Engineer: The target is a DUF4258 domain-containing protein from candidate-phyla bacteria, possibly just one domain of it. Our nanobody is modelled against a face where strands lie beside a helix. Both chains are numbered sequentially, with no antibody scheme.

Target: MKFRFTHHAEYRVFIERNISAEAIKETIRTPDTVTALPDGVIKCSKKLEAGMLTVVYCKDKNTYIIITAYFK

Starting nanobody: QVQLQESGGGLVQAGESLRLSCAASGGTSSIGSMGWFRQAPGKEREFVASIVWSDGKTYAMDFVKGRFTISRDNSKNTLYLQMNSLKPEDTAVYYCAASFMDIPVDTPGDYRYWGQGTQVTVSS

What meets what at this site?

Analyst: Mostly the binder's CDR3 meets the target. Its F100 rests on the target's L37, V41, V56 and I67, and its M101, D102 and I103 lie against target Y70. Binder D102 forms salt bridges with target K43 and K72, as binder D110 does with R12 and R17. All structures and binding effects here come from computation, not measurement.

Engineer: Each step modifies the parent, the best design so far, and substitutions always refer to the binder. What do S29->V and M101->E do?

Analyst: The modelled interface is about as good as before, so the parent stays. V29 settles against target L37 and P38, which serine only grazed. E101 keeps methionine's contact with Y70 and adds a salt bridge to R17 and a hydrogen bond to T68. These extra contacts leave the lack of gain unexplained.

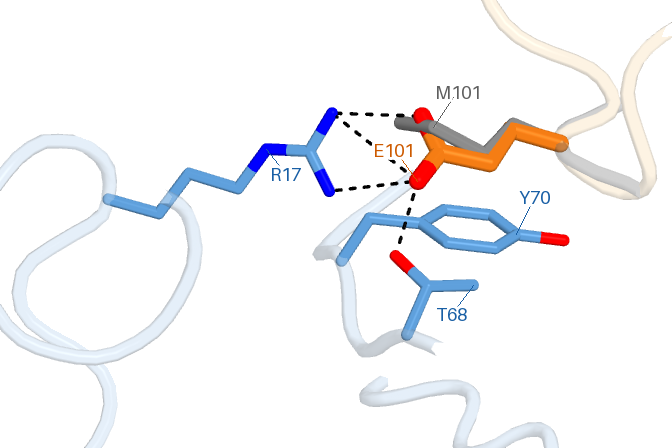
M101->E beside target R17, T68 and Y70, with the old side chain gray, the new one orange and target residues blue. Dashes in these pictures mark polar contacts in a single prediction; some don't hold up in repeat predictions, and the text doesn't count them.

Engineer: And D102->G with I103->L?

Analyst: The pair is predicted to destabilize the complex greatly, and no reliable pose emerges. Glycine has no carboxylate for target K43 and K72, while leucine reshapes the side chain lying on Y70 and K72. Either could contribute.

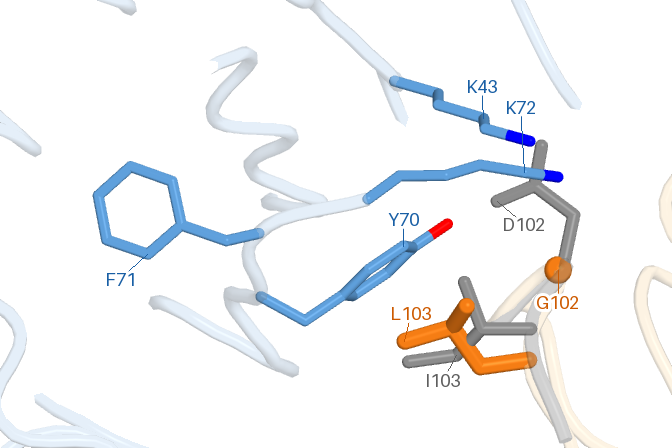
D102->G and I103->L near target K43, Y70 and K72.

Engineer: What about F100->K and D110->A?

Analyst: The modelled interface deteriorates sharply, leaving the binder's placement uncertain. Lysine brings charge to the hydrophobic patch that the ring covered, and alanine cannot pair with target R12 or R17. Both are plausible costs.

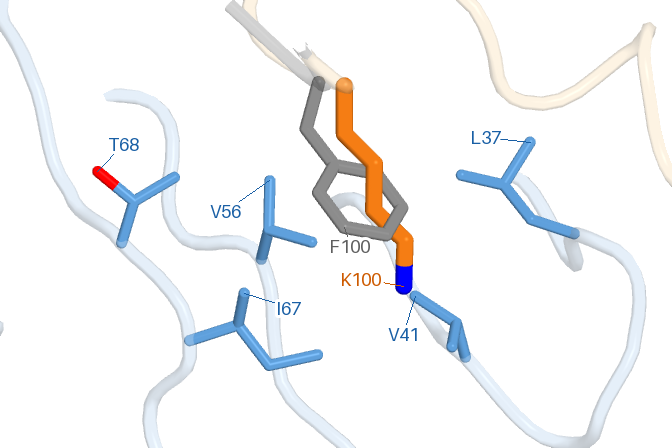
F100->K, overlaid on the parent's pose, by target L37, V41, V56 and I67.

Engineer: How do S30->E and F100->Y fare?

Analyst: They are predicted to destabilize the complex. Y100 keeps phenylalanine's contacts. E30 lies closer against target L37 and P38 than serine did, but brings its negative charge near D39, so repulsion may be the cost.

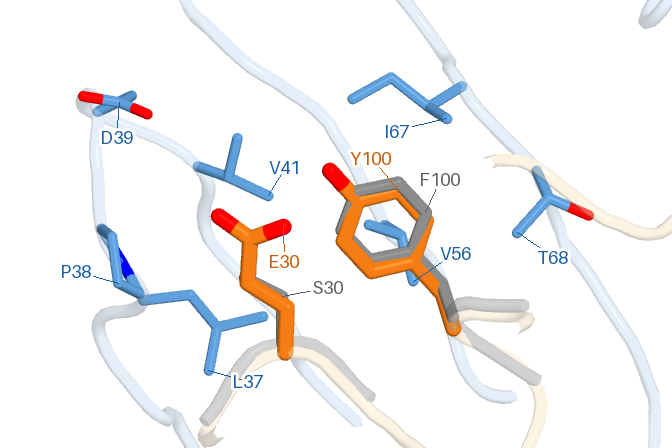
F100->Y and S30->E with target L37, P38, D39, V41, V56 and I67.

Engineer: Suppose we combine S30->N and D102->L.

Analyst: A large destabilization is predicted, with no trustworthy pose. S30 only brushed the target, so I suspect position 102 more: leucine resembles aspartate in shape but cannot form its salt bridges to the target's lysines.

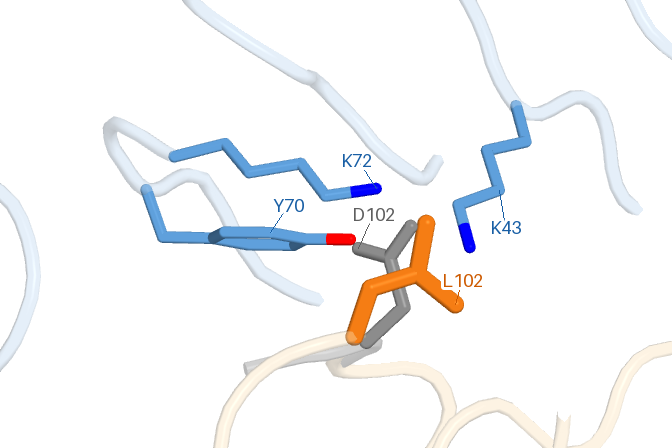
D102->L, overlaid on the parent's pose, near target K43, Y70 and K72.

Engineer: What follows from D110->R and R112->M?

Analyst: The modelled interface deteriorates badly, and the docking is unresolved. R112 made only glancing contact with target T6 and I67. Reversing the charge at 110 would turn attraction to R12 and R17 into repulsion, the likelier problem.

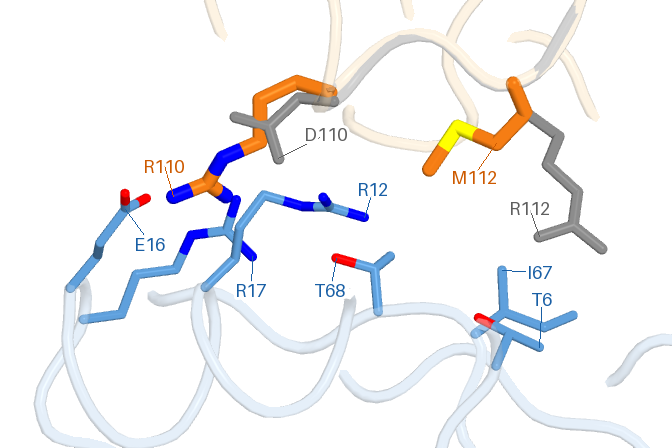
D110->R and R112->M, overlaid on the parent's pose, near target T6, R12, R17 and I67.

Engineer: And F100->E plus G109->Q?

Analyst: Together they are predicted to destabilize the complex severely, without a dependable pose. Burying a carboxylate on the target's hydrophobic patch would be costly. Glutamine also adds bulk where glycine skimmed R12, and the effects cannot be separated.

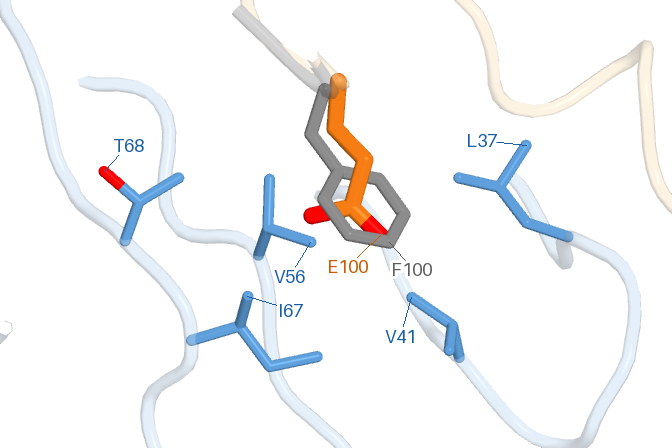
F100->E, overlaid on the parent's pose, by target L37, V41, V56 and I67.

Engineer: How about D102->E and I103->V?

Analyst: The modelled interface deteriorates. V103 still lies on target Y70 and K72, but E102 loses both salt bridges and keeps only a backbone hydrogen bond to Y70. Binder F100 also loses its backbone bond to K43. The charge is unchanged, so the longer side chain may fit less well.

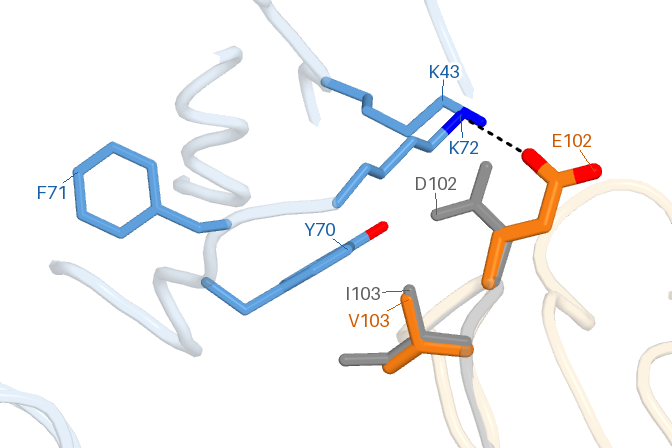
D102->E and I103->V beside target K43, Y70 and K72.

Engineer: What happens with F100->Y and M101->E together?

Analyst: They are predicted to stabilize the complex, and this becomes the parent. Y100 covers the same hydrophobic patch as phenylalanine. E101 retains the contact with target Y70 while pairing with R17 and hydrogen-bonding to T68, a good match for an acid. Each appeared earlier without a gain, perhaps offset by its CDR1 partner, but neither is tested alone.

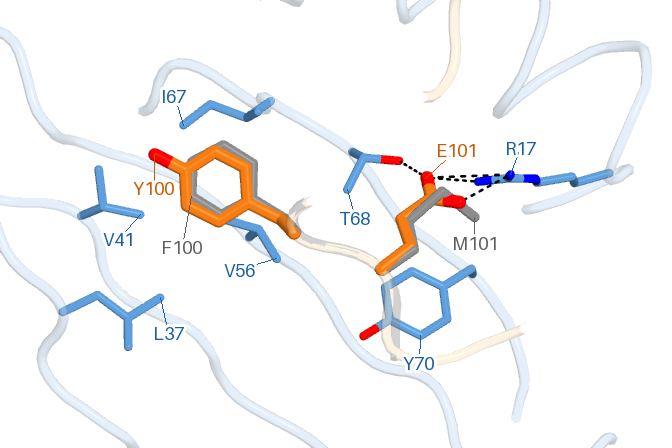
F100->Y and M101->E with target R17, L37, V41, V56, I67, T68 and Y70.

Engineer: From that parent, what do Y100->L and G109->A do?

Analyst: The modelled interface deteriorates greatly. L100 keeps the backbone bond to target K43 but loses the ring's hydrophobic contacts, suggesting that leucine cannot span the patch. A109 loses the backbone hydrogen bond that glycine makes to R12 in this parent, and binder D102 loses its salt bridge to K43.

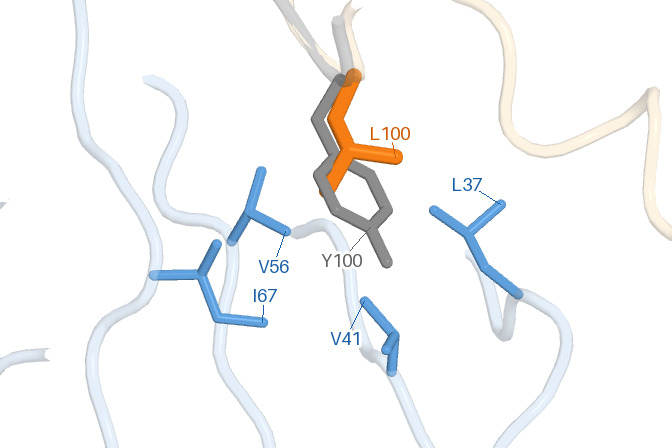
Y100->L by target L37, V41, V56 and I67.

Engineer: And G27->L with S29->F, in CDR1?

Analyst: These are predicted to destabilize the complex strongly. The original residues grazed the target around P38, yet neither larger one finds a lasting contact. Binder Q1 loses its backbone bond to D39, and binder D110 its salt bridge to R17, so the bulk may shift the whole nanobody.

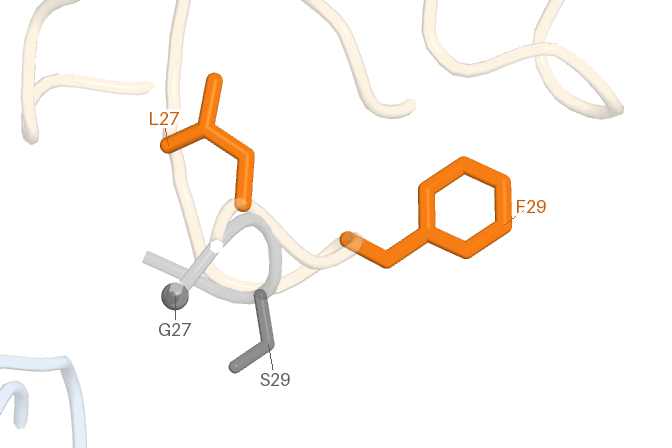
S29->F and G27->L, with the old binder overlaid on the new pose and no target residue near enough to draw.

Engineer: What comes of G27->A and I103->P?

Analyst: A steep deterioration of the modelled interface, with no credible pose. G27 only skimmed target P38, whereas I103 lay on Y70 and K72. Proline restricts the backbone and may distort CDR3, though alanine could also matter.

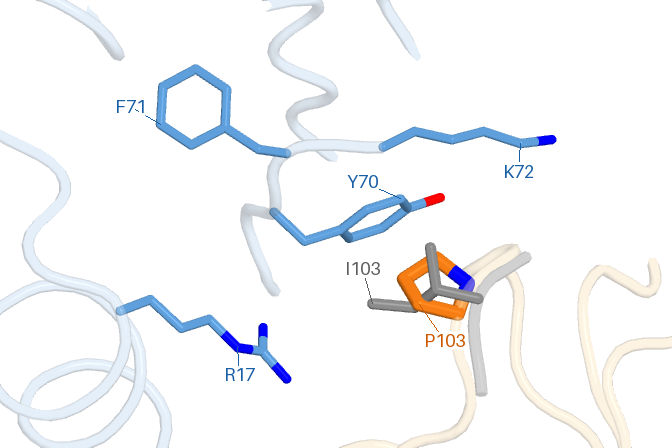
I103->P near target R17, Y70, F71 and K72.

Engineer: Consider D102->Y with D110->N.

Analyst: The complex is predicted to be greatly destabilized, and its arrangement is uncertain. Two negative charges disappear, one facing target K72 and the other the helix's arginines. Neutral replacements can hydrogen-bond but cannot form salt bridges, which probably matters on this positive surface.

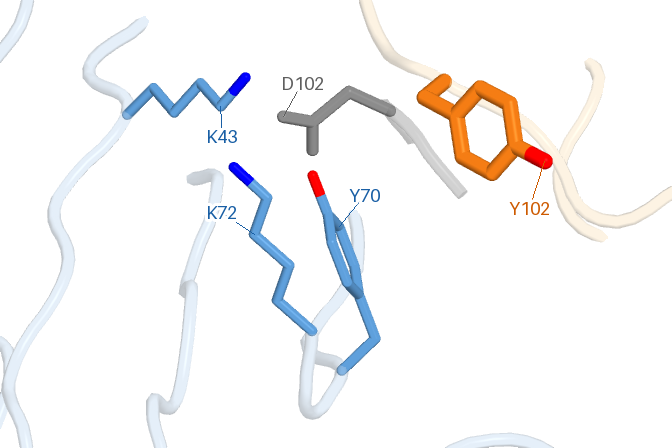
D102->Y near target K43, Y70 and K72.

Engineer: What about E101->D and G109->L?

Analyst: The modelled interface improves, giving a new parent. D101 gives up contact with target Y70 but pairs with R12 as well as R17, still bonding to T68. L109 keeps the backbone bond to R12 and adds packing against H8. Either substitution could supply the gain.

The surroundings shift too. Binder D102 loses its salt bridge to K43 and its hydrogen bonds to Y70, while its backbone and binder S54 gain bonds to K72. Binder D110 moves near the like-charged target E16.

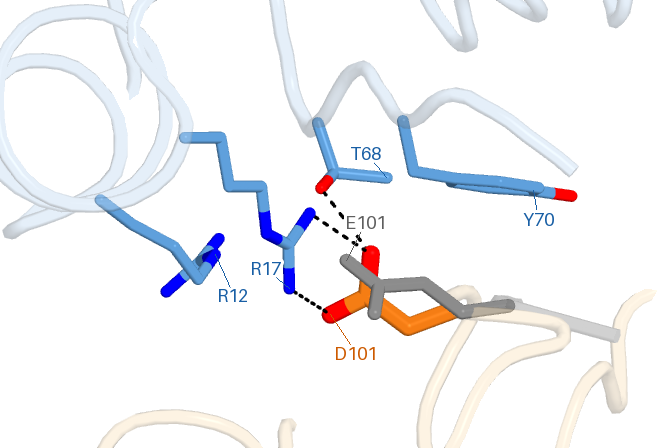
E101->D with target R12, R17, T68 and Y70.

Engineer: On that background, how do S30->Y and D101->L fare?

Analyst: They are predicted to destabilize the complex heavily, and no convincing pose remains. Leucine cannot reproduce aspartate's bonds to target R12, R17 and T68. Still, the starting design docks with methionine there, so tyrosine's bulk near L37 and P38 may share the blame.

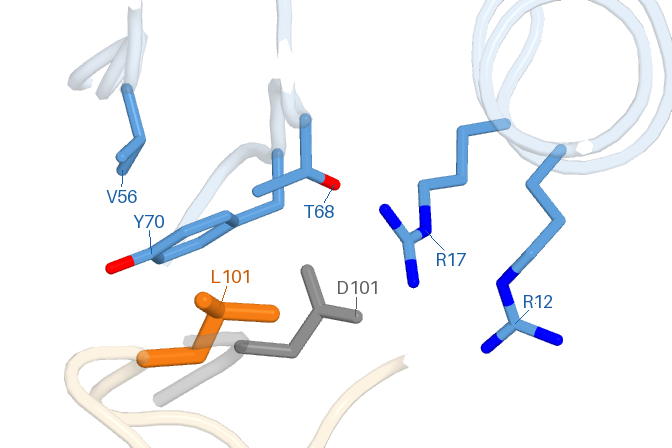
D101->L near target R12, R17, T68 and Y70.

Engineer: And G27->Y plus V105->L?

Analyst: The modelled interface deteriorates by a wide margin. Y27 gains packing on target P38, and L105 grazes R17 just as valine did. Binder D101 picks up contact with Y70 but loses its salt bridge to R12. That loss may contribute, though the contacts hardly explain so large a drop.

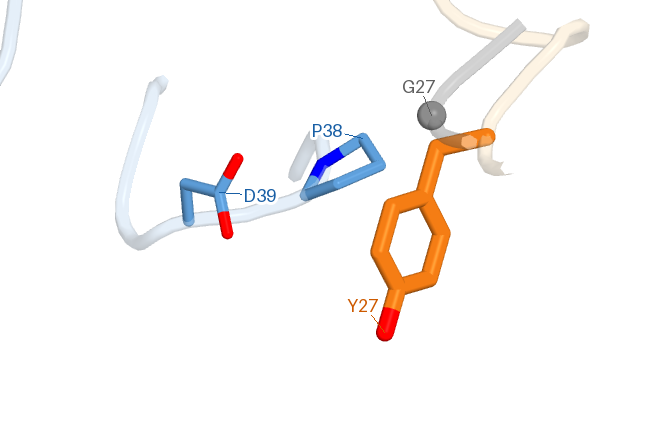
G27->Y beside target P38 and D39.

Engineer: What do Y100->T and I103->R give?

Analyst: A major predicted destabilization, with the pose in doubt. Threonine is probably too small to cover the hydrophobic patch, and arginine replaces a nonpolar contact with a positive charge beside target K72.

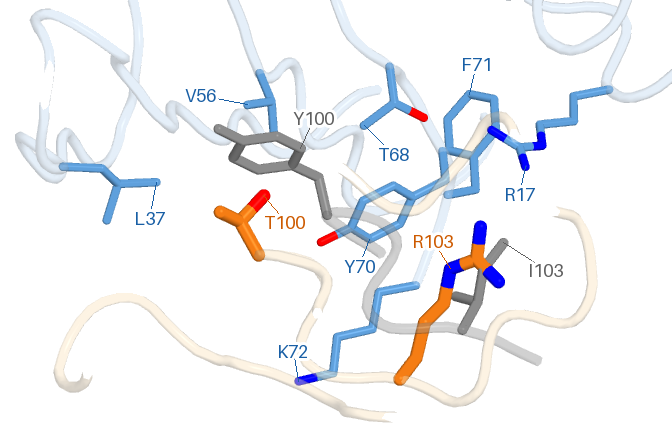
Y100->T and I103->R near target L37, V56, Y70 and K72.

Engineer: How does S30->E do with D101->G?

Analyst: The modelled interface deteriorates drastically, and the binder cannot be placed reliably. Glycine removes the side chain linking target R12, R17 and T68, while glutamate may again sit uncomfortably close to D39.

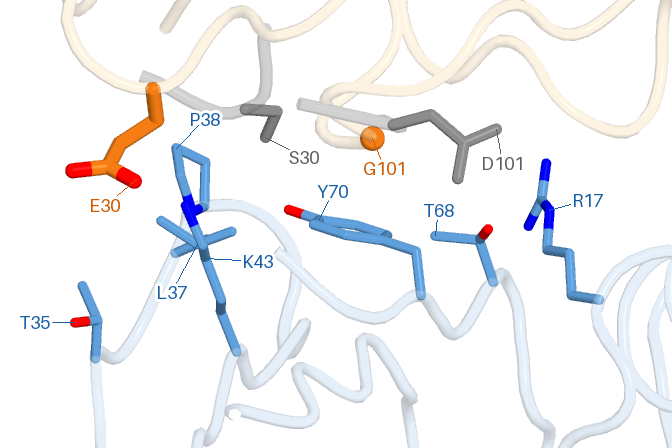
D101->G and S30->E near target R17, L37, P38 and T68.

Engineer: And D102->E with V105->A?

Analyst: This pair is predicted to destabilize the complex, so the parent stays. E102 gains a salt bridge to target K43 and a hydrogen bond to Y70, but loses aspartate's salt bridge and backbone bond to K72. A105 loses valine's light touch on R17. Both glutamate variants at 102 give up the K72 salt bridge, suggesting that it matters, although each carries a second substitution.

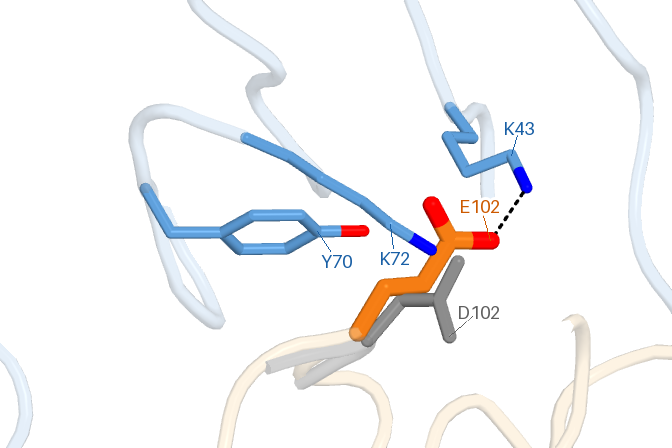
D102->E beside target K43, Y70 and K72.

Engineer: Which design comes out best overall?

Analyst: The one carrying F100->Y, M101->D and G109->L. It is predicted to stabilize the complex greatly relative to the start, and its interface is modelled with confidence.

Final nanobody: QVQLQESGGGLVQAGESLRLSCAASGGTSSIGSMGWFRQAPGKEREFVASIVWSDGKTYAMDFVKGRFTISRDNSKNTLYLQMNSLKPEDTAVYYCAASYDDIPVDTPLDYRYWGQGTQVTVSS

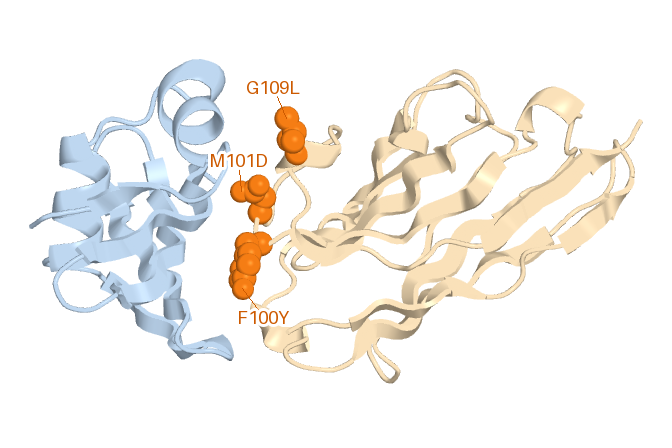
The final complex, with the target pale blue, the binder pale orange and side chains that differ from the start as orange spheres.

Engineer: So what does this target want from a binder?

Analyst: The predictions favor a CDR3 that combines hydrophobic cover with well-placed acids, although paired substitutions make individual preferences inferences. Binder position 100 suits an aromatic ring over target L37, V41, V56 and I67. Position 101 suits an acid facing R12, R17 and T68, with aspartate reaching both arginines. Aspartate is also favored at 102 for K72 and at 110 for R12. Isoleucine at 103 lies on Y70 and K72, and leucine at 109 can reach H8. Binder S54 and D55 add polar contacts to K72, and Q1 meets D39.

The predictions argue against charged or smaller residues at 100, removing or reversing the CDR3 acids, lengthening D102, and proline or arginine at 103. In CDR1, they favor keeping the small residues and avoiding bulk or negative charge near the target's P38 and D39.